Nanobody substitutions at a helical site on a histidine kinase

A lone histidine sat among the acidic and basic side chains of a helical site on the target, a histidine kinase from Pseudomonadota. The binder was a nanobody. All structures and outcomes described here were computed, and none was measured.

Target sequence, possibly a single domain: MSTRMTFLRIVLSLLLGASPLSGALFSAPFVGGAAQAQAPKLGNLASFRTIVADSKALLDKNDLPGAKARLKDLETAWDEAEAGLKPRAAADWHTLDKAIDRALTAVRATSPDLGACRSAVDDVVITIDRVAGKP

Starting nanobody: QVQLQESGGGLVQAGGSLRLSCAASGSISGLYRMGWYRQAPGKEREQVAGIKRYSRPKYADSVKGRFTISRDNDTVYLQMNSLKPEDTAVYYCAANSYGSPGYSDDYEYWGQGTQVTVSS

Predicted starting complex, target first:
């Protein structure tokens, strides 16, 4: 069975369009740039930050035994929180865990250097602020 | 390049003890985490114990009270007491450096393993 196709040819005339001048003031809506999706954050780390700040204050008074004891509190609280925090952002959890481990290593050295201890504790604060989520 | 070498495996009677050692060489920036894993034939590899430089060690529930991990710088030990036939496995030393990627719980460096066989 042959299918018959009828060709209809339409001759298209040239359309001369004049664009009307629009004098309307156009306020382009502010289209905010596409927000880059943020990597997941660990969440509220305020309680850990408080312990680290206390430890820094003790180091600033040259109270290494007090700072060691306070950083033990950090170790305990951080270890207890691991199951709730690490699944949220494992890479950031490990980054902060490494900073905490460096600070514990510094204060627990055989002959601790107070300058190194202060620097390591400062790095924990910086790292907390980098990986924390906003409430 | 870090290389890990285990030693101390062997054959032991149930109830006996073994001490595994693992020495790291070629460490550039020091090691952050070290641990022991084991794999029995036909089973998945499981973590037995882990330790950071100065933090409390962590253990699998199946070995708590029987195994003790300890560490001296970049050398790690596993004291295994009250051994049972179900402890039979290849035991692997594992480590991360402070420079390792922070995206994984996986260890970056692995030893070749040492066989532990516990006969009944």
């Amino acid at each position: 069975m042959s299918t018959r196709m009828t060709f209809l040819r339409i001759v298209l005339s040239l359309l001369l369009g004049a664009s009307p001048l629009s004098g309307a003031l156009f306020s382009a809506p502010f289209v905010g740039g596409a927000a880059q999706a943020q990597a997941p954050k660990l969440g509220n780390l305020a309680s850990f930050r408080t312990i680290v700040a206390d430890s820094k204050a003790l180091l600033d008074k040259n109270d290494l035994p007090g700072a060691k004891a306070r950083l033990k509190d950090l170790e305990t609280a951080w270890d207890e929180a691991e199951a709730g925090l690490k699944p949220r952002a494992a890479a950031d959890w490990h980054t902060l865990d490494k900073a905490i481990d460096r600070a514990l290593t510094a204060v627990r050295a055989t002959s601790p250097d107070l300058g190194a201890c202060r620097s390591a504790v400062d790095d924990v604060v910086i790292t907390i602020d980098r990986v924390a989520g906003k409430p | 390049q870090v290389q890990l070498q285990e030693s101390g495996g062997g054959l032991v009677q149930a109830g006996g003890s073994l001490r595994l050692s693992c020495a790291a060489s070629g460490s550039i920036s020091g090691l952050y985490r070290m641990g022991w894993y084991r794999q029995a034939p036909g089973k998945e590899r499981e973590q037995v114990a882990g330790i950071k430089r100065y933090s409390r060690p962590k253990y699998a529930d199946s070995v708590k009270g029987r195994f003790t991990i300890s560490r001296d710088n970049d050398t790690v030990y596993l004291q295994m007491n009250s051994l049972k036939p179900e402890d039979t496995a290849v035991y692997y030393c594992a480590a991360n450096s402070y420079g390792s990627p922070g995206y994984s719980d996986d260890y970056e460096y692995w030893g070749q393993g040492t066989q532990v066989t516990v006969s009944s």

Numbering ran sequentially along each chain, without an antibody scheme. Each mutant was made from, and compared with, the best design so far, called the incumbent.

The predicted interface for Y54K was better than that of the starting design. In CDR2, Tyr54 had packed against target Thr105 and made a backbone hydrogen bond to Arg108. Lysine kept both and added packing against Arg108, suggesting that a flexible chain fitted better than a ring. Binder Lys58 also gained a salt bridge to target Asp79, while binder Ser104 lost its bond to target His94. Y54K was carried forward.

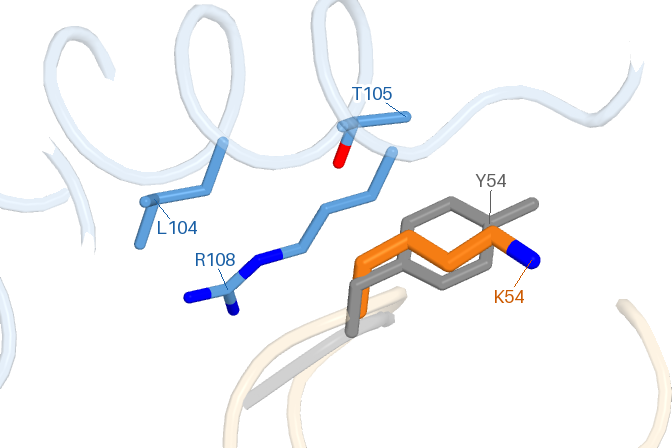
Y54K beside target Leu104, Thr105 and Arg108, with the old side chain gray, the new one orange and target residues blue. In every panel, a dashed line is a polar contact in that particular model; the text counts only contacts that most of the models share.

The R56Y+K58Y mutant showed greatly reduced predicted binding. These basic CDR2 residues had formed salt bridges with target Asp79 and Glu82, and the mutant could not be placed reliably. Removing both charges from an acidic patch was the likely cause.

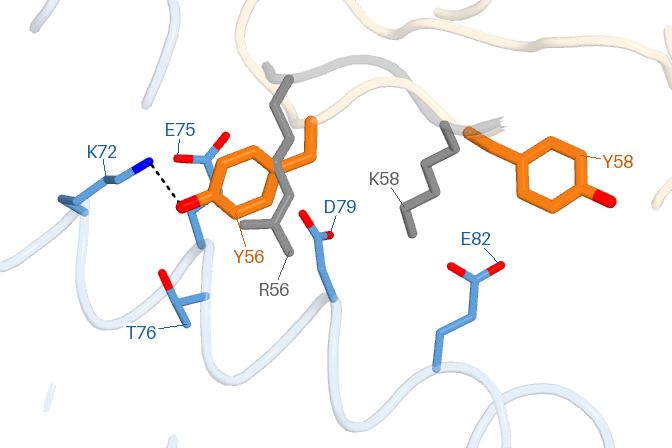
R56Y+K58Y near target Glu75, Asp79 and Glu82.

Carrying Y98N, the modelled complex appeared less stable than the incumbent. In CDR3, Tyr98 had lain against target Lys98, Asp101 and Arg102 and hydrogen-bonded to Asp101. No dependable pose emerged for asparagine, which was perhaps too short to cover that surface.

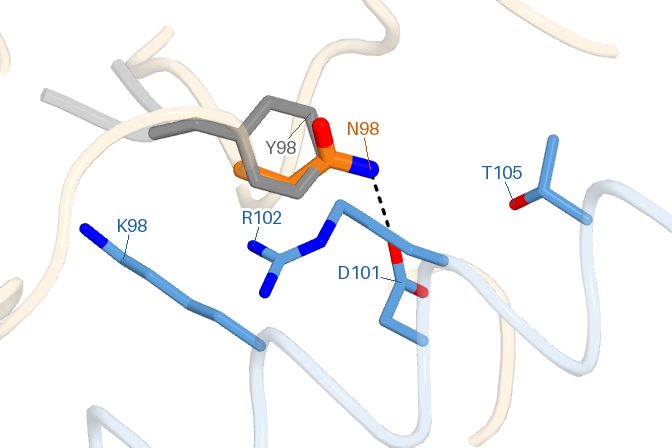
Y98N beside target Lys98, Asp101 and Arg102.

S104G was predicted to leave binding about as it was. Ser104 in CDR3 had only grazed target His94. Glycine made a backbone hydrogen bond there, but one between binder Gly102 and target Ala91 disappeared, possibly cancelling the gain. The incumbent stayed.

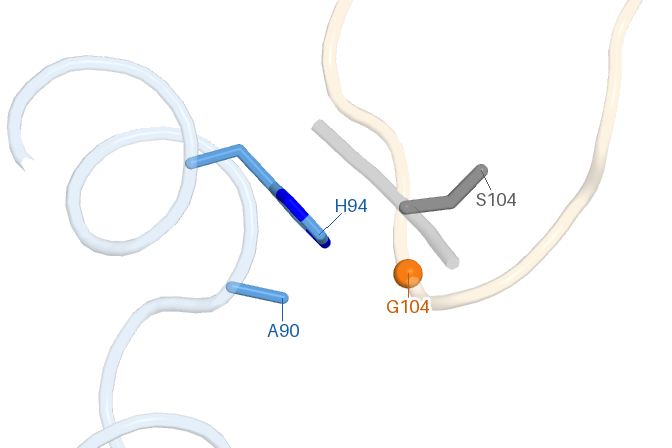
S104G near target Ala90 and His94.

For Y32F, the computed interface was worse than the incumbent's. Tyr32 in CDR1 had hydrogen-bonded to target Asp97 and packed against Asp97, Lys98 and Asp101. The mutant's pose was uncertain, but phenylalanine lacks only the hydroxyl, which implicated the hydrogen bond.

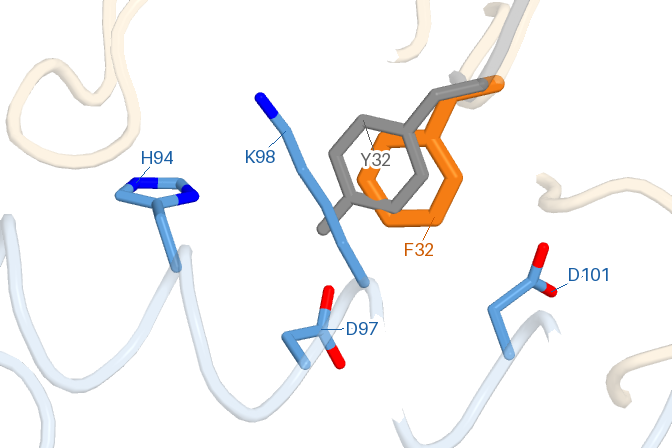
Y32F beside target His94, Asp97, Lys98 and Asp101.

The Y98F+D105I mutant showed much weaker modelled binding and no reliable pose. CDR3 lost both the hydroxyl available to target Asp101 and the carboxylate paired with target Lys86. Either loss could have contributed.

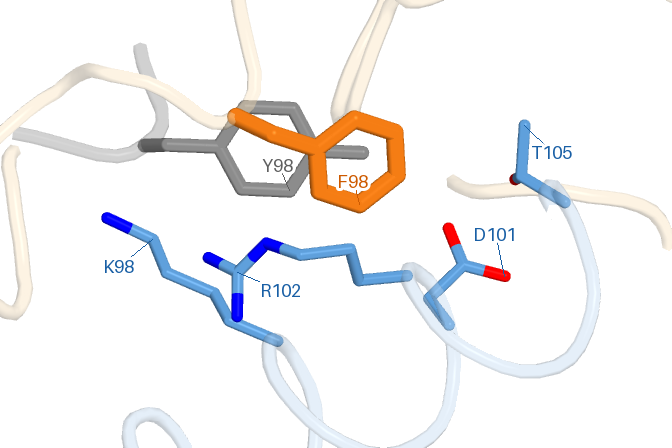
Y98F beside target Lys98, Asp101 and Arg102.

With Y98E+G102M, the predicted complex appeared far more stable. Binder Glu98 gave up the ring's packing, kept the backbone hydrogen bond to target Lys98 and formed a salt bridge with Arg102. Also in CDR3, Met102 packed against target His94 and Lys98, replacing glycine's backbone bonds to Ala91 and His94. The pose shifted, and binder Tyr32 gained a hydrogen bond to target His94. Charge pairing and nonpolar packing may both have helped, although neither substitution was tested alone. Both were carried forward.

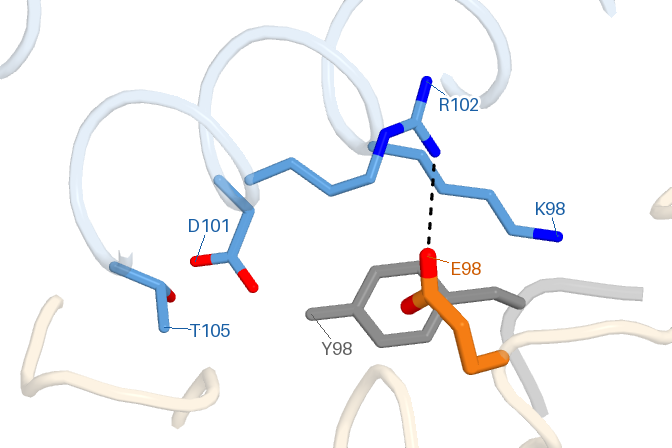
Y98E beside target Lys98, Asp101 and Arg102.

R56K+S100L was predicted to weaken binding sharply. Binder Arg56 had by now formed salt bridges with target Asp79, Asp97 and Asp101, while Ser100 in CDR3 made a backbone hydrogen bond to target Lys98. The mutant had no trustworthy pose. Lysine may have lacked the spread of arginine's guanidinium group, or leucine may have crowded the loop.

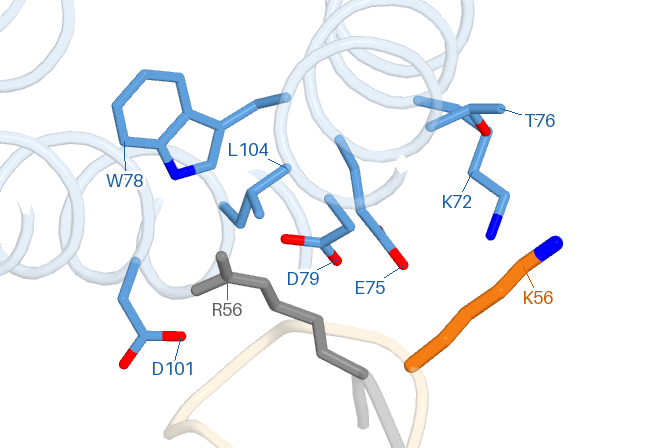
R56K laid onto the earlier design's pose, near target Glu75, Asp79, Asp101 and Leu104.

The modelled interface for Y32T was far worse than the incumbent's, and its geometry was unresolved. Binder Tyr32 had hydrogen-bonded to target His94 and Asp97. Threonine retained a hydroxyl but presumably lacked the ring's reach and its packing against target Asp97 and Lys98.

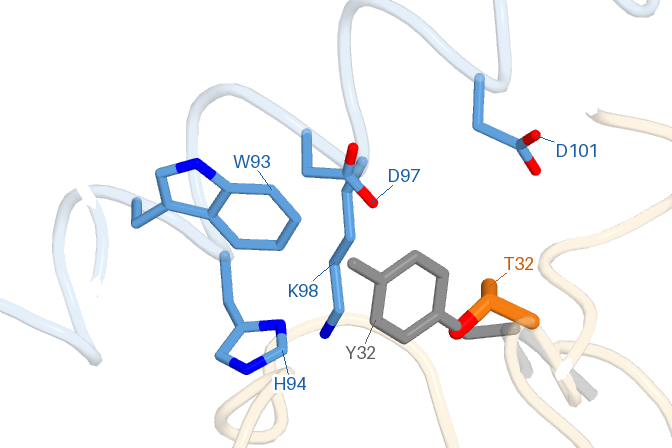
Y32T laid onto the earlier design's pose, near target His94, Asp97 and Lys98.

The R53H+M102W mutant showed a large drop in predicted binding. Arg53 in CDR2 had rested against target Asp101, and binder Met102 against target His94 and Lys98. Rigid rings may have fitted poorly where flexible chains had lain, but no firm pose was available to support this.

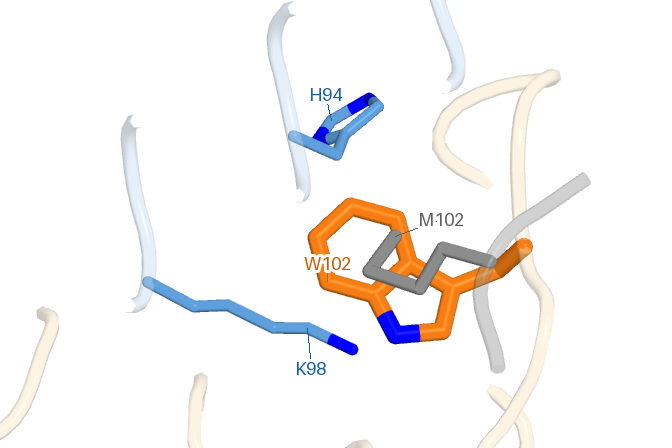
M102W beside target His94 and Lys98.

Carrying S104F, the computed complex appeared far less stable and had no settled arrangement. Binder Ser104 had scarcely touched target His94, so lost contacts did not explain the result. Since glycine had been tolerated earlier, the position probably lacked room for a ring.

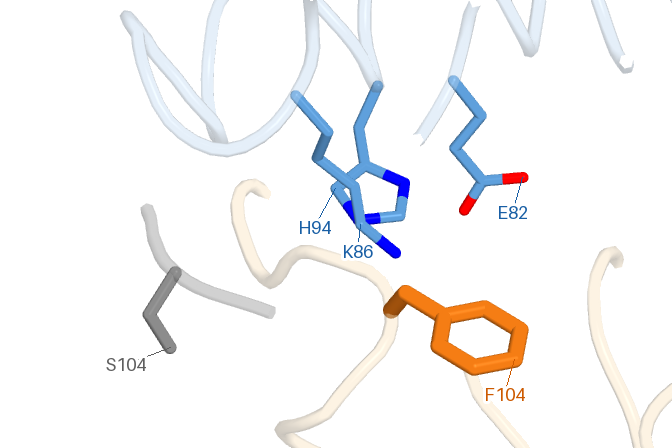
S104F laid onto the earlier design's pose, near target Glu82, Lys86 and His94.

R33W+S104G greatly weakened predicted binding and left the pose in doubt. Arg33 in CDR1 had sat near the like charge of target Lys86, so its contacts offered no explanation. The earlier neutrality of S104G pointed toward the bulky tryptophan, although that comparison involved a different incumbent.

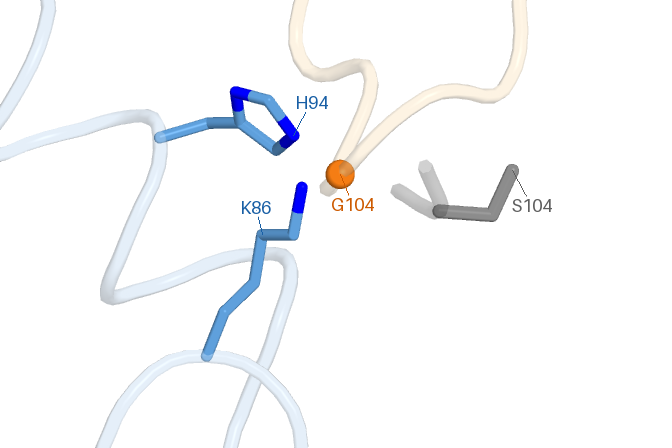
S104G laid onto the earlier design's pose, near target Lys86 and His94.

For Y32F+M102A, the predicted interface was far worse. Binder Phe32 packed against target Lys98 and Asp101 but made no hydrogen bonds to His94 or Asp97. Binder Ala102 exchanged methionine's packing for contact with target Ala91 and a backbone bond to His94. The decline agreed with that for Y32F alone, and the shorter alanine may have added to it.

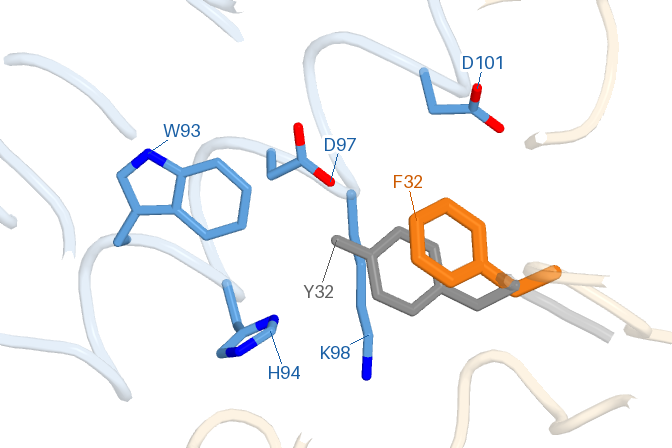
Y32F among target Trp93, His94, Asp97, Lys98 and Asp101.

The K54A mutant showed greatly improved predicted binding. Binder Lys54 had packed against target Thr105 and Arg108, with a backbone hydrogen bond to the latter. Alanine packed against target Leu104 and Thr105 and made backbone bonds to Asp101, Thr105 and Arg108. Binder Arg53 also traded packing for a backbone bond to target Asp101. The methyl group probably let CDR2 approach the helix more closely, and removing a positive charge near target Arg108 may have helped. This mutant became the incumbent.

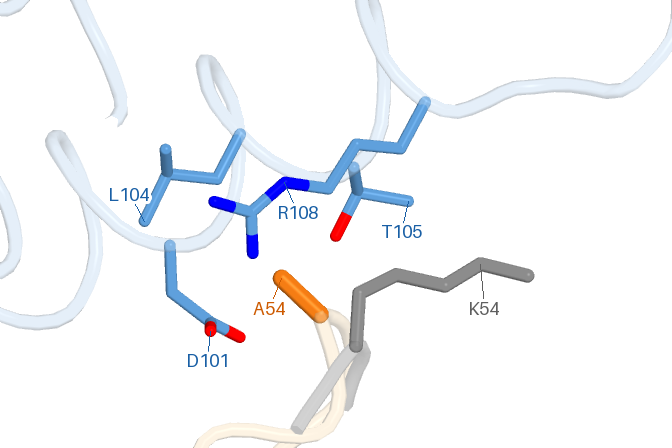
K54A beside target Asp101, Leu104, Thr105 and Arg108.

With A54I, the modelled complex appeared far less stable. Isoleucine packed against target Leu104, Thr105 and Arg108, but the backbone hydrogen bonds from binder positions 53 and 54 were lost. The branched side chain apparently held the loop away, at a cost that nonpolar contact did not repay.

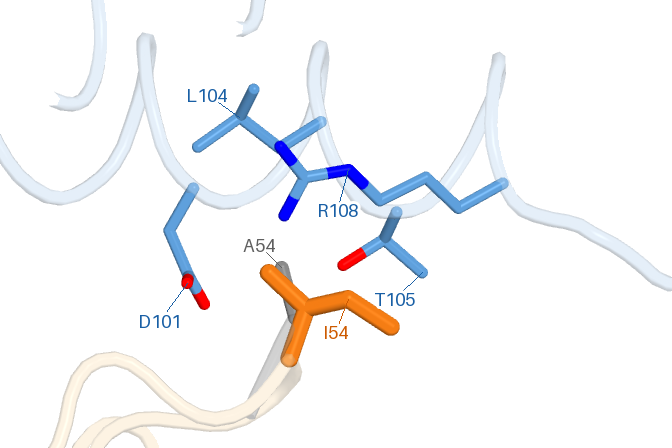
A54I beside target Asp101, Leu104, Thr105 and Arg108.

M102N+D105W was predicted to weaken binding. Binder Asn102 packed against target Ala91 and His94 and hydrogen-bonded to Thr95 and Lys98. Binder Trp105, however, found no consistent partner, whereas aspartate had paired with target Lys86 and hydrogen-bonded to His94. That loss plausibly outweighed the new bonds, though the two substitutions were not separated.

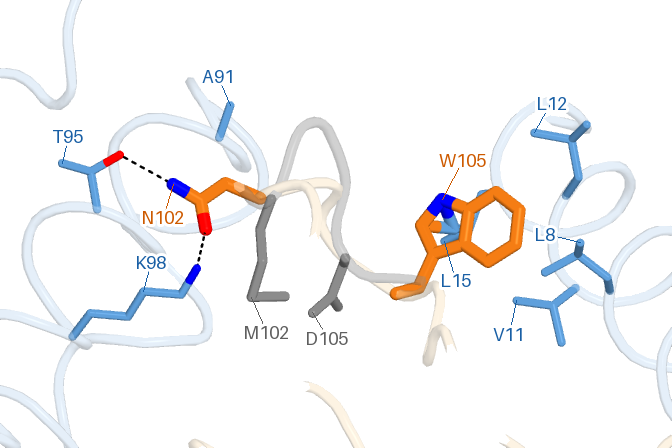
M102N+D105W with the old binder laid onto the new pose, near target Leu12, Ala91, Thr95 and Lys98.

The computed interface for R53G+A54Y was far worse than the incumbent's. Binder Gly53 only brushed target Asp101, and binder Tyr54 kept just the backbone bond to that residue. The pose shifted: binder Lys52 left target Asp97 for Asp79 and Glu82, and binder Tyr32 lost its bond to target His94. Bulk at position 54 may again have displaced CDR2, with glycine possibly loosening it further.

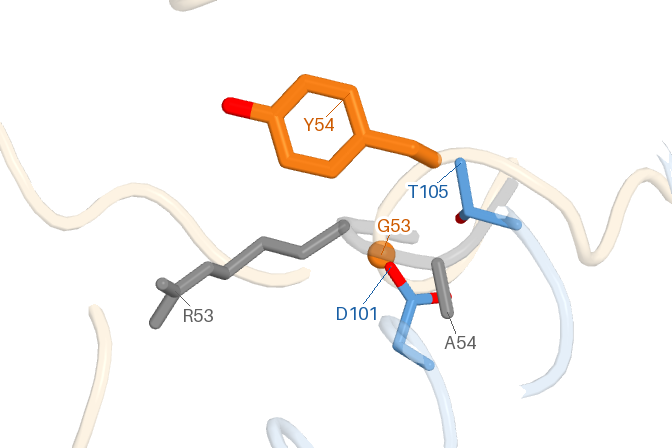
R53G+A54Y with the old binder laid onto the new pose, near target Asp101 and Thr105.

The best design overall carried Y54A+Y98E+G102M relative to the start. It was predicted to bind far better than the starting nanobody, and its interface was modelled with confidence.

Final sequence: QVQLQESGGGLVQAGGSLRLSCAASGSISGLYRMGWYRQAPGKEREQVAGIKRASRPKYADSVKGRFTISRDNDTVYLQMNSLKPEDTAVYYCAANSEGSPMYSDDYEYWGQGTQVTVSS

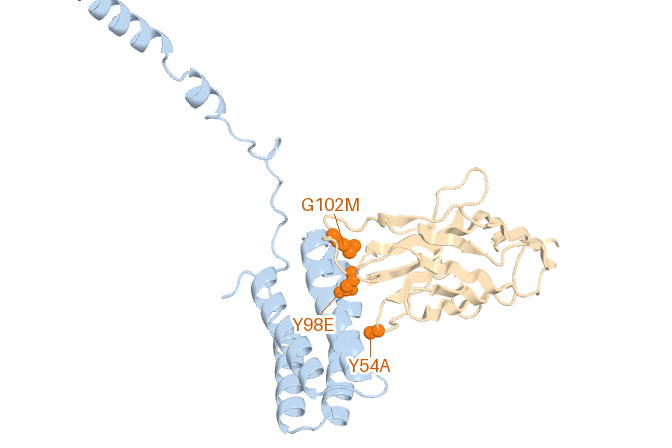
The final complex, with the target pale blue, the binder pale orange and the side chains changed by Y54A+Y98E+G102M as orange spheres.

The predictions favored a binder that matched the site's charges. Basic Lys52, Arg56 and Lys58 in CDR2 faced target Asp79, Glu82, Asp97 and Asp101, while acidic Glu98 and Asp105 in CDR3 met target Arg102 and Lys86. They also favored tyrosine at binder position 32, with its hydroxyl reaching target His94 and Asp97, and alanine at 54, small enough for the backbone to bond to the helix. A flexible methionine at binder position 102 covered target His94 and Lys98, although its gain was seen only alongside Y98E. The predictions disfavored bulk at binder positions 54 and 104, replacement of Tyr32, and the paired substitutions that removed charges from 56 and 58 or from 105.